Mutating an antibody Fv against BH1601

A tryptophan, the next-to-last residue in the BH1601 protein sequence used here, sat amid side chains from both variable domains of the starting antibody. All structures and binding outcomes described below were computed, and none was measured in an experiment.

Target sequence: MGQVQATTELFQWLNEQTDLTSYQIDLVDGFVFMLKKIKHHGHIRLTAPDTIHPRFWKCHDRTFGYRLMKGNRRRPAHLYKFYFDVAKVEGLLHIHKQSVSLSDKGFQFLTYSKEIQLDRLCHHIWM

Starting design: VH: EVQLVQSGAEVKKPGASVKVSCKASGYDFIVSNIHWVRQAPGQGLEWIGGILLALGMAKYRQKFQGRVTMTADTSTSTVYMELSSLRSEDTAVYYCARNDLVVGSDGLIRGFDVWGQGTLVTVSS VL: DVQVTQSPSSLSASVGDRVTITCRSSQSLLYDNGKSLLSWYLHKPGKAPQLLIYEASKRASGVPDRFSGSGSGTDFTLTISSLQPEDFATYYCMQSYSPLRTFGQGTKVEIK

Predicted structure:
Amino acid sequence: MGQVQATTELFQWLNEQTDLTSYQIDLVDGFVFMLKKIKHHGHIRLTAPDTIHPRFWKCHDRTFGYRLMKGNRRRPAHLYKFYFDVAKVEGLLHIHKQSVSLSDKGFQFLTYSKEIQLDRLCHHIWM
Amino acid sequence: EVQLVQSGAEVKKPGASVKVSCKASGYDFIVSNIHWVRQAPGQGLEWIGGILLALGMAKYRQKFQGRVTMTADTSTSTVYMELSSLRSEDTAVYYCARNDLVVGSDGLIRGFDVWGQGTLVTVSS
Amino acid sequence: DVQVTQSPSSLSASVGDRVTITCRSSQSLLYDNGKSLLSWYLHKPGKAPQLLIYEASKRASGVPDRFSGSGSGTDFTLTISSLQPEDFATYYCMQSYSPLRTFGQGTKVEIK
């Protein structure tokens, strides 16, 4: 069952960023921020299979200056779905019926350098 | 129709550099990776490196690290491969190839589905 | 590094023969979508390589039915069910599980 499918909208959004080096850091920081929030809360509620509550992602929008969850969106935007899919495939999450928590691999991932974190995240686009 | 068109043949002396271009047309350039593959006389296909166009990120085979640079110009839909400190064993036909990143009507093709016509680079004294 | 090794290095065959080429990977190429990230290419001198098979078993658009791929994980096979005159070429497998792609050494299919 395929878990990571990047979309046209994701690549178009990435291409719209004008400073690719600075954006690569922001891309990783957003992914790490997701994992750190899950770590901090212990468990994060799912509203549907593999779907974190929209309020979680609205916090990302505020933190990073994005507008991806605008308009009472119930499903995660392209970037946030990509983040969750990668975390799942890399085994960084324990997924329960109604919640997710950080796995041991997730804790370990947070100790890696940004260069390694970026490589792991982008591996799923290279394929 | 999807095409990759490469620049013409080059003759170089040892120690020089060569820059080969690969112009894409007929599709959304940014939603692909472009890879470079060469074949020296009597040898098999050898992957050199690739560039993830949406992020401007390149990866290279270790044996070429430090001698190869891959860049892109999004405004002209063109990828460049520059190989420096040329040696006679760098004589080869160089190909660019597309790895499409988005799901089409045939699903996601995880391979090099479109190739340039090839560029002969000859390194001789 | 992920290595792939082809067998045989070359073979001689006649038009109409069934041809089988194998490719073995140093590690599993199985991705979480249930597919193995191995592709097969045909290459003739003076022409660009041509994609035949991707994800081990999926035939690329416009590739004749006589070409088929099989296998999963580490062991893969390209089969040409009835060799045609235009099929005399060198065939390569390639792994794309790693961002650092690797080609097999090639299998030259020659006319008897």
């Amino acid at each position: 069952m395929g878990q990571v499918q990047a979309t046209t909208e994701l690549f178009q959004w990435l291409n719209e960023q004008t400073d690719l080096t600075s954006y690569q850091i922001d891309l990783v920081d957003g992914f790490v921020f997701m994992l750190k929030k899950i770590k901090h809360h212990g468990h994060i509620r799912l509203t549907a299979p593999d779907t974190i509550h929209p309020r979680f992602w609205k916090c990302h929008d505020r933190t990073f200056g994005y507008r991806l969850m605008k308009g009472n969106r119930r499903r995660p935007a392209h970037l946030y779905k990509f983040y969750f899919d990668v975390a799942k495939v890399e085994g960084l999450l324990h997924i329960h019926k109604q919640s997710v928590s950080l796995s041991d691999k997730g804790f370990q991932f947070l100790t890696y350098s940004k260069e390694i974190q970026l490589d792991r995240l982008c591996h799923h686009i290279w394929m | 129709e999807v095409q990759l068109v490469q620049s013409g043949a080059e003759v170089k002396k040892p120690g020089a550099s060569v820059k080969v271009s690969c112009k894409a047309s007929g599709y959304d350039f940014i939603v692909s990776n472009i890879h470079w593959v060469r074949q020296a006389p009597g040898q098999g296909l050898e992957w050199i490196g690739g560039i993830l166009l949406a992020l401007g990120m390149a990866k290279y085979r270790q044996k070429f690290q430090g001698r190869v640079t891959m860049t892109a110009d999004t405004s002209t839909s063109t990828v460049y491969m520059e190989l420096s400190s040329l040696r006679s064993e760098d004589t080869a036909v160089y190909y660019c190839a597309r790895n499409d990143l988005v799901v089409g009507s045939d699903g996601l093709i995880r391979g090099f589905d479109v190739w340039g016509q090839g560029t002969l680079v000859t390194v001789s004294s | 590094d992920v290595q792939v090794t082809q067998s045989p290095s070359s073979l001689s065959a006649s038009v109409g023969d069934r041809v089988t080429i194998t490719c073995r990977s140093s590690q599993s190429l199985l991705y979480d979508n249930g597919k193995s990230l191995l592709s097969w290419y045909l290459h003739k001198p003076g022409k660009a390589p041509q994609l035949l098979i991707y994800e081990a078993s999926k035939r690329a658009s416009g590739v004749p039915d006589r070409f088929s791929g099989s296998g999963s994980g580490t062991d893969f096979t390209l089969t040409i069910s009835s060799l045609q005159p235009e099929d005399f070429a060198t065939y390569y497998c390639m792994q794309s599980y790693s961002p650092l792609r690797t080609f097999g050494q090639g299998t030259k299919v020659e006319i008897k």

Numbering runs sequentially along each chain and follows no antibody scheme. Binder residues carry VH or VL, and residues without a prefix belong to the target.

At the start, that tryptophan, W126, was surrounded by VH N33, VH H35, VH L52, VH M57, VH K59 and VL P99. The VH loops also covered a helical patch around F11 and L14, while CDR-L1 met H124 and M127. Each trial mutated the best design so far, the incumbent, and was judged against it.

1. Relative to the incumbent, VL S96->G was predicted to strongly disfavor complex formation. The CDR-L3 serine had only grazed M127, yet the mutant could not be placed reliably on the target. So slight a contact did not explain the loss, though glycine may have loosened the loop.

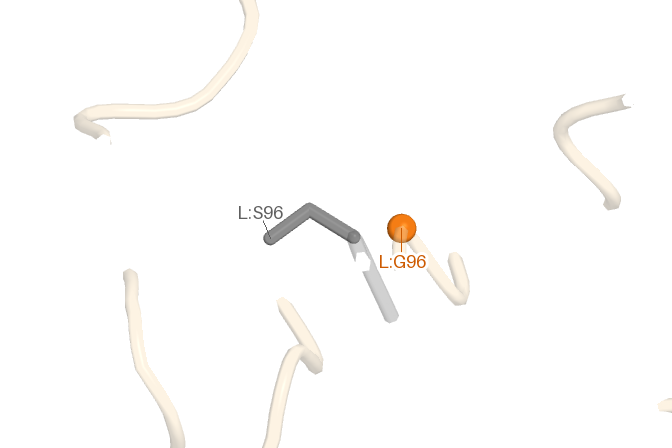
VL S96->G, with no target residue near enough to draw; close-ups show the old side chain in gray, the new in orange and target residues in blue. Only one of the repeated predictions is pictured each time, with dashes for its possible hydrogen bonds; some don't hold up in repeat predictions, and the text doesn't count them.

2. VH L55->T was likely very detrimental to modelled binding. The CDR-H2 leucine had rested against L14 and Y23 while its backbone hydrogen-bonded to Q24. With threonine, no dependable complex emerged. A shorter, more polar, beta-branched side chain probably could not fill the same hydrophobic space.

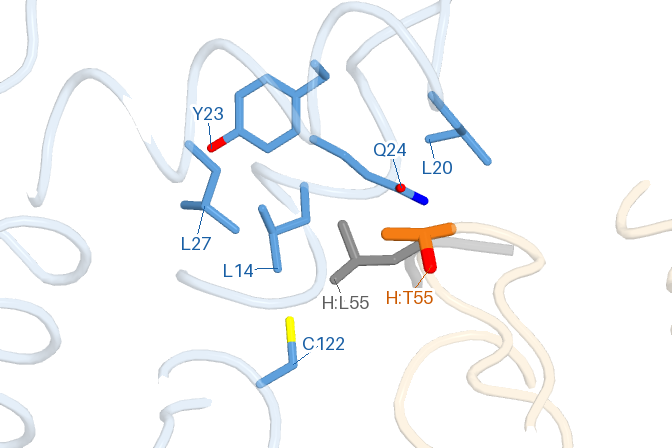
VH L55->T, with the variant laid onto the earlier design's pose, near L14, Y23, Q24 and L27.

3. The computed effect of VH K59->Y on target engagement was a large reduction. This CDR-H2 lysine had formed a salt bridge with D119 and lain against W126, whereas the mutant's position on the target was uncertain. Tyrosine offered a rigid, neutral ring where a flexible chain with a positive tip seemed to fit.

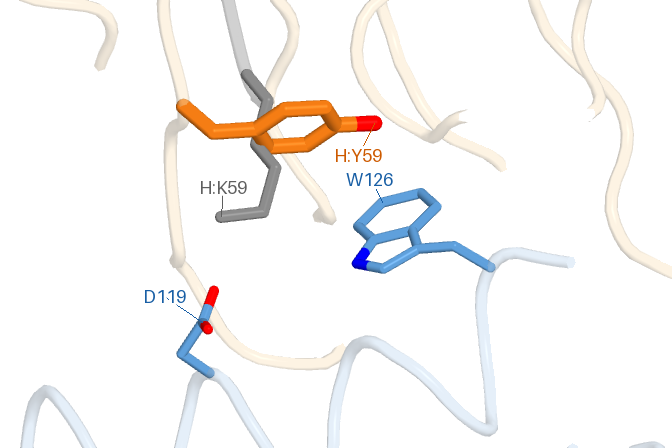
VH K59->Y beside D119 and W126.

4. With VH L52->Y, the binder was predicted to grip the target far worse. The leucine, also in CDR-H2, had nestled against I125 and W126, and the mutant gave no trustworthy binding mode. The space beside those residues may have been too closely shaped around leucine to take an aromatic ring.

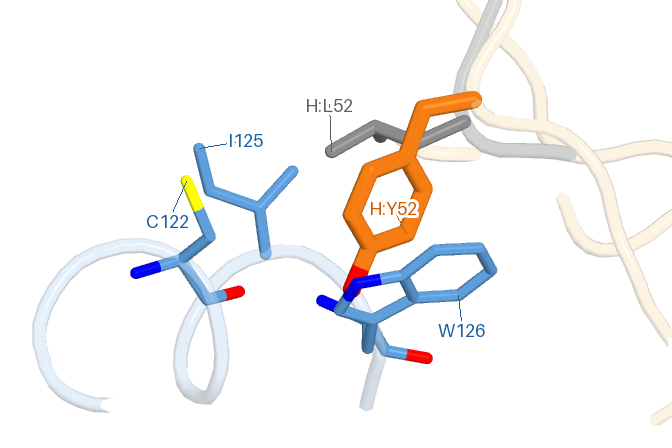
VH L52->Y, with the variant laid onto the earlier design's pose, near C122, I125 and W126.

5. When VH L52->I was made, predicted binding went down sharply. Again no reliable complex replaced the one in which leucine met I125 and W126. Isoleucine has the same size and similar hydrophobicity but branches closer to the backbone. Together with the tyrosine result, this suggested that the position depended on shape.

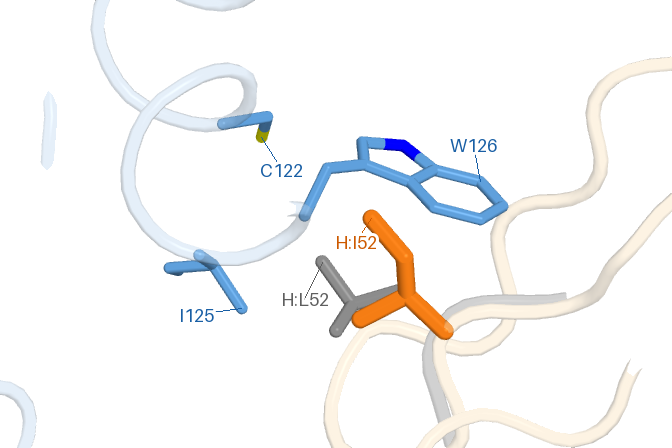
VH L52->I beside C122, I125 and W126.

6. VH V103->R was predicted to favor complex formation, and the mutant became the incumbent. The CDR-H3 valine had merely brushed Q5. Arginine hydrogen-bonded to the backbones of V4 and H124, and its own backbone paired with that of A6. Its length and donor-rich tip plausibly reached carbonyls that valine could not use. Elsewhere, VH I30 gained contact with F11 and VH I109 with M127, while VH R110 lost its hydrogen bond to the M127 backbone.

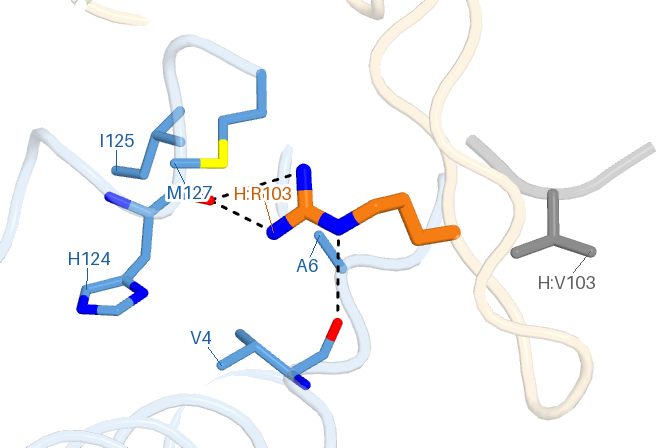
VH V103->R, with the old binder laid onto the new pose, near V4, A6, H124 and I125.

7. VL N33->L was likely neutral for modelled binding and was not kept. The CDR-L1 asparagine had skimmed M1, G2 and Q3, and leucine settled against Q3. Laying a hydrophobic group on a polar residue of the N-terminal loop apparently offered little.

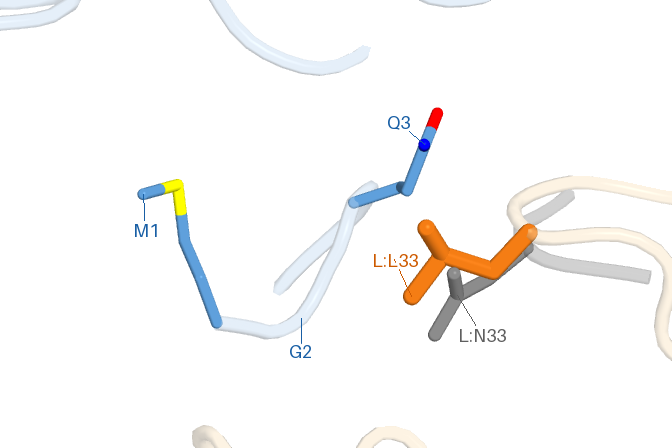
VL N33->L beside M1, G2 and Q3.

8. VH L101->R reduced computed target engagement. The CDR-H3 leucine had touched F11, I125, W126 and M127. Arginine stayed against W126 and M127 and added hydrogen bonds to the backbones of H124 and M127, but gave up F11 and I125. The new bonds probably did not repay the lost hydrophobic contact and the cost of putting a charge among nonpolar residues.

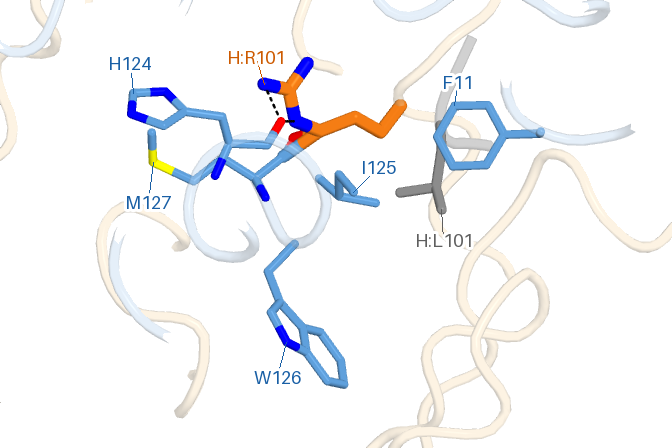
VH L101->R among F11, H124, I125, W126 and M127.

9. With VH R103->L, the binder was expected to hold the target far less well. The hydrogen bonds to V4, H124 and A6 disappeared, leaving leucine in glancing contact with A6. A new contact between VH L55 and L27 did not compensate. Both valine and leucine had now fared worse than arginine, which pointed to a need for polar reach, and arginine stayed.

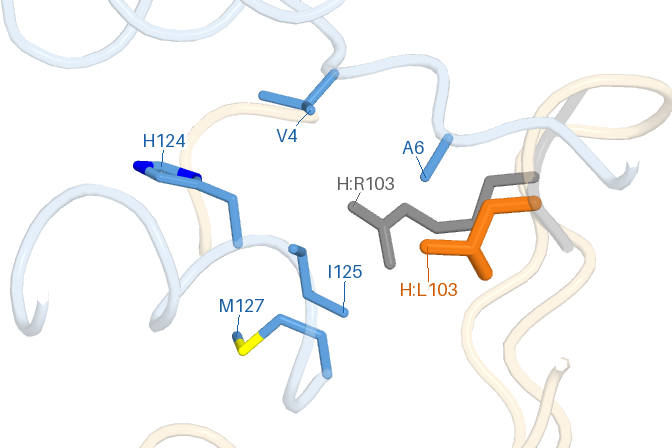
VH R103->L near V4, A6, H124 and I125.

10. When VH K59->I was made, predicted binding fell steeply. Lysine had engaged both D119 and W126, but the mutant found no convincing placement. Isoleucine could in principle lie against a tryptophan, so hydrophobicity alone seemed insufficient here.

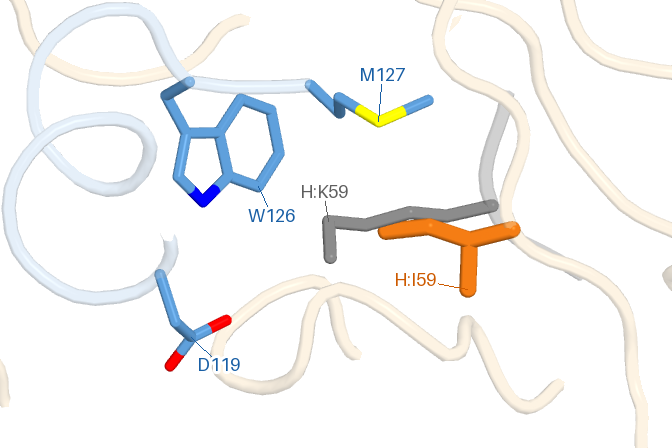
VH K59->I near D119, W126 and M127.

11. Relative to the incumbent, VL Y31->V was predicted to disfavor complex formation. The CDR-L1 tyrosine had hydrogen-bonded to H124 and leaned on both H124 and M127. Valine scarcely reached M1, Q3 and M127, and VH R103 also lost its bond to the V4 backbone. The ring and hydroxyl probably supplied coverage and polarity that a small aliphatic group could not.

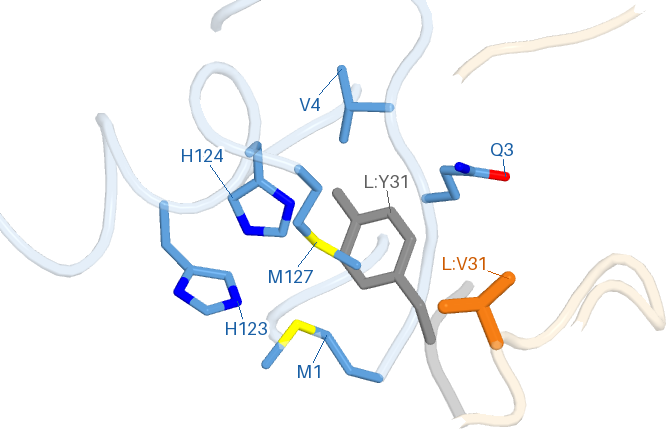
VL Y31->V near M1, Q3, H124 and M127.

12. VH K59->V was likely highly detrimental to modelled binding. The arrangement that had put lysine against D119 and W126 gave way to an uncertain one. Tyrosine, isoleucine and valine all lack both the charge and the slender, flexible chain of lysine, so these trials could not tell which property mattered more.

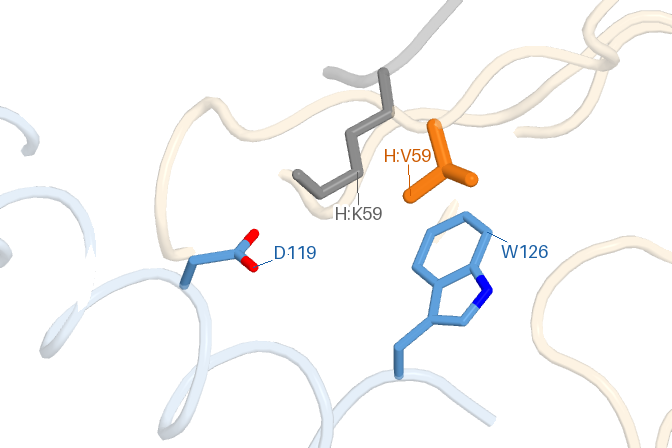
VH K59->V beside D119 and W126.

13. After VL Y97->Q, computed target engagement was comparable to that of the incumbent, which stayed in place. The CDR-L3 tyrosine had rested on H123 and hydrogen-bonded to it through the binder's backbone. Glutamine lost the packing but kept the bond, suggesting that the ring contributed little.

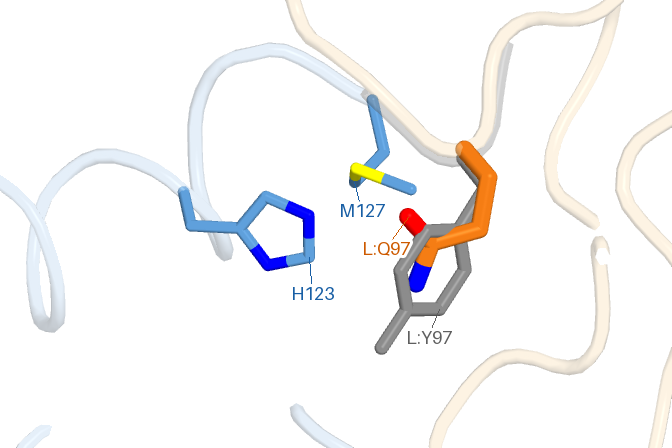
VL Y97->Q beside H123 and M127.

14. With VH N99->D, the predicted grip on the target was far weaker. The CDR-H3 asparagine had only lightly touched W126 and M127, yet its similarly shaped replacement yielded no credible complex. The contacts alone did not account for this. A negative charge may have been poorly tolerated near the backbone oxygens at the end of the target chain.

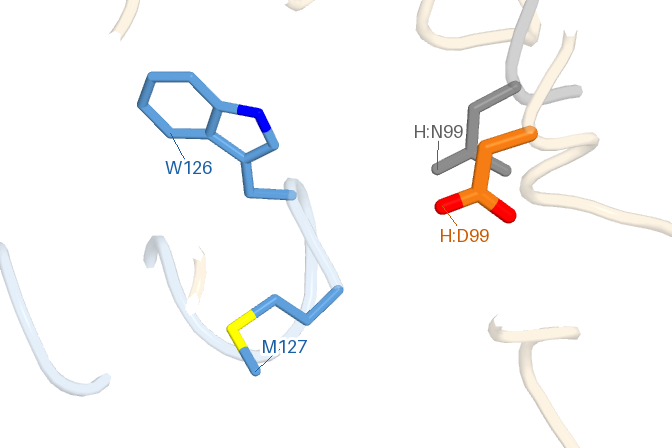
VH N99->D beside W126 and M127.

15. When VH N99->Q was made, predicted binding went up, and the mutation joined VH R103 in the incumbent. Where asparagine had hardly reached the target, glutamine hydrogen-bonded to the M127 backbone. An extra methylene probably brought the amide into range without the charge of aspartate. VH V102 also gained contact with T7, and the VH G107 backbone bonded to Q3, while VH H35 lost contact with W126 and VH R103 lost its bond to V4.

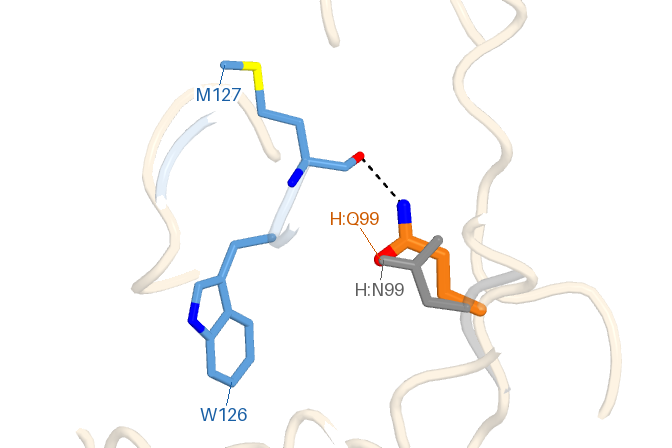
VH N99->Q beside W126 and M127.

16. VH G56->N seemed to leave predicted complex formation about the same and was not carried forward. The CDR-H2 glycine had just grazed L20, and asparagine made fuller contact with it. However, the VH L55 backbone bond to Q24, the VH K59 salt bridge to D119 and the VH V102 contact with T7 were lost. Gain and losses may have offset each other, and the result cautioned against crediting the value of VH K59 entirely to its salt bridge.

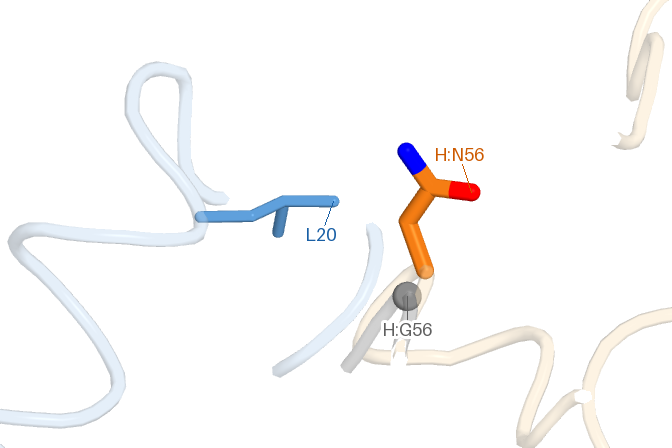
VH G56->N beside L20.

17. VL D32->S was likely beneficial for modelled binding and was kept. The CDR-L1 aspartate had lain against V89. Serine preserved that contact and hydrogen-bonded to the G2 backbone through both its side chain and its own backbone. A small, neutral hydroxyl can donate a bond that a carboxylate cannot, and it may also have suited the nonpolar V89 better. The VH V102 contact with T7 and the VH G107 bond to Q3 were lost.

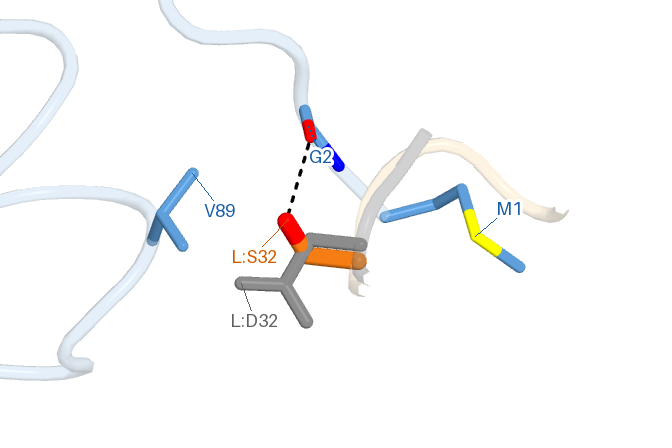
VL D32->S near M1, G2 and V89.

The best design overall carried VH N99->Q/VH V103->R/VL D32->S. Its interface was modelled with confidence, and it was predicted to bind far better than the starting antibody.

Final design: VH: EVQLVQSGAEVKKPGASVKVSCKASGYDFIVSNIHWVRQAPGQGLEWIGGILLALGMAKYRQKFQGRVTMTADTSTSTVYMELSSLRSEDTAVYYCARQDLVRGSDGLIRGFDVWGQGTLVTVSS VL: DVQVTQSPSSLSASVGDRVTITCRSSQSLLYSNGKSLLSWYLHKPGKAPQLLIYEASKRASGVPDRFSGSGSGTDFTLTISSLQPEDFATYYCMQSYSPLRTFGQGTKVEIK

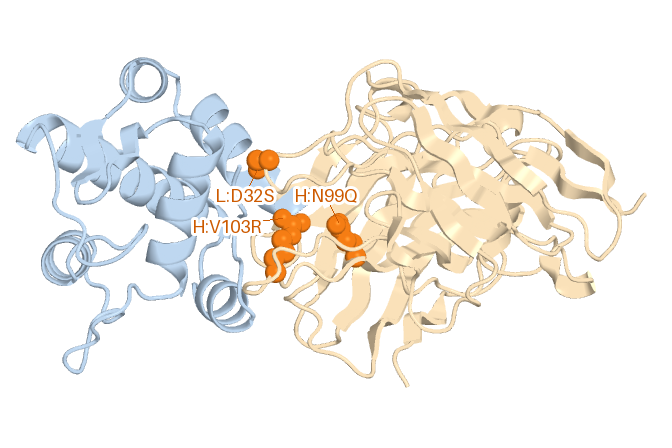
The whole final complex, with the target in pale blue, the binder in pale orange and the side chains of VH N99->Q/VH V103->R/VL D32->S as orange spheres.

For this target, the predictions favored a closely fitted hydrophobic center. Leucine was preferred to every replacement tried at VH L52 against I125 and W126, at VH L55 against L14, Y23 and L27, and at VH L101 against F11 and I125. Beside these, they favored the long, positive VH K59 at D119 and W126, and the ring and hydroxyl of VL Y31 at H124 and M127. VH M57, VL P99 and VL R101 also met W126 in the final model, but were never varied.

The predicted gains came from lightly engaged positions given side chains that could hydrogen-bond to backbone near the ends of the target chain. These were a long donor in VH R103, which finally reached H124 and I125, a neutral amide of sufficient length in VH Q99 for M127, and a small hydroxyl in VL S32 for G2.

The predictions argued against reshaping the central leucines or making them polar, replacing VH K59 with aromatic or branched residues, shrinking VL Y31, and placing an acid at VH 99, an aliphatic residue at VH 103 or glycine at VL 96. Adding or removing packing at VL 33, VL 97 and VH 56 made little computed difference for the mutations tried.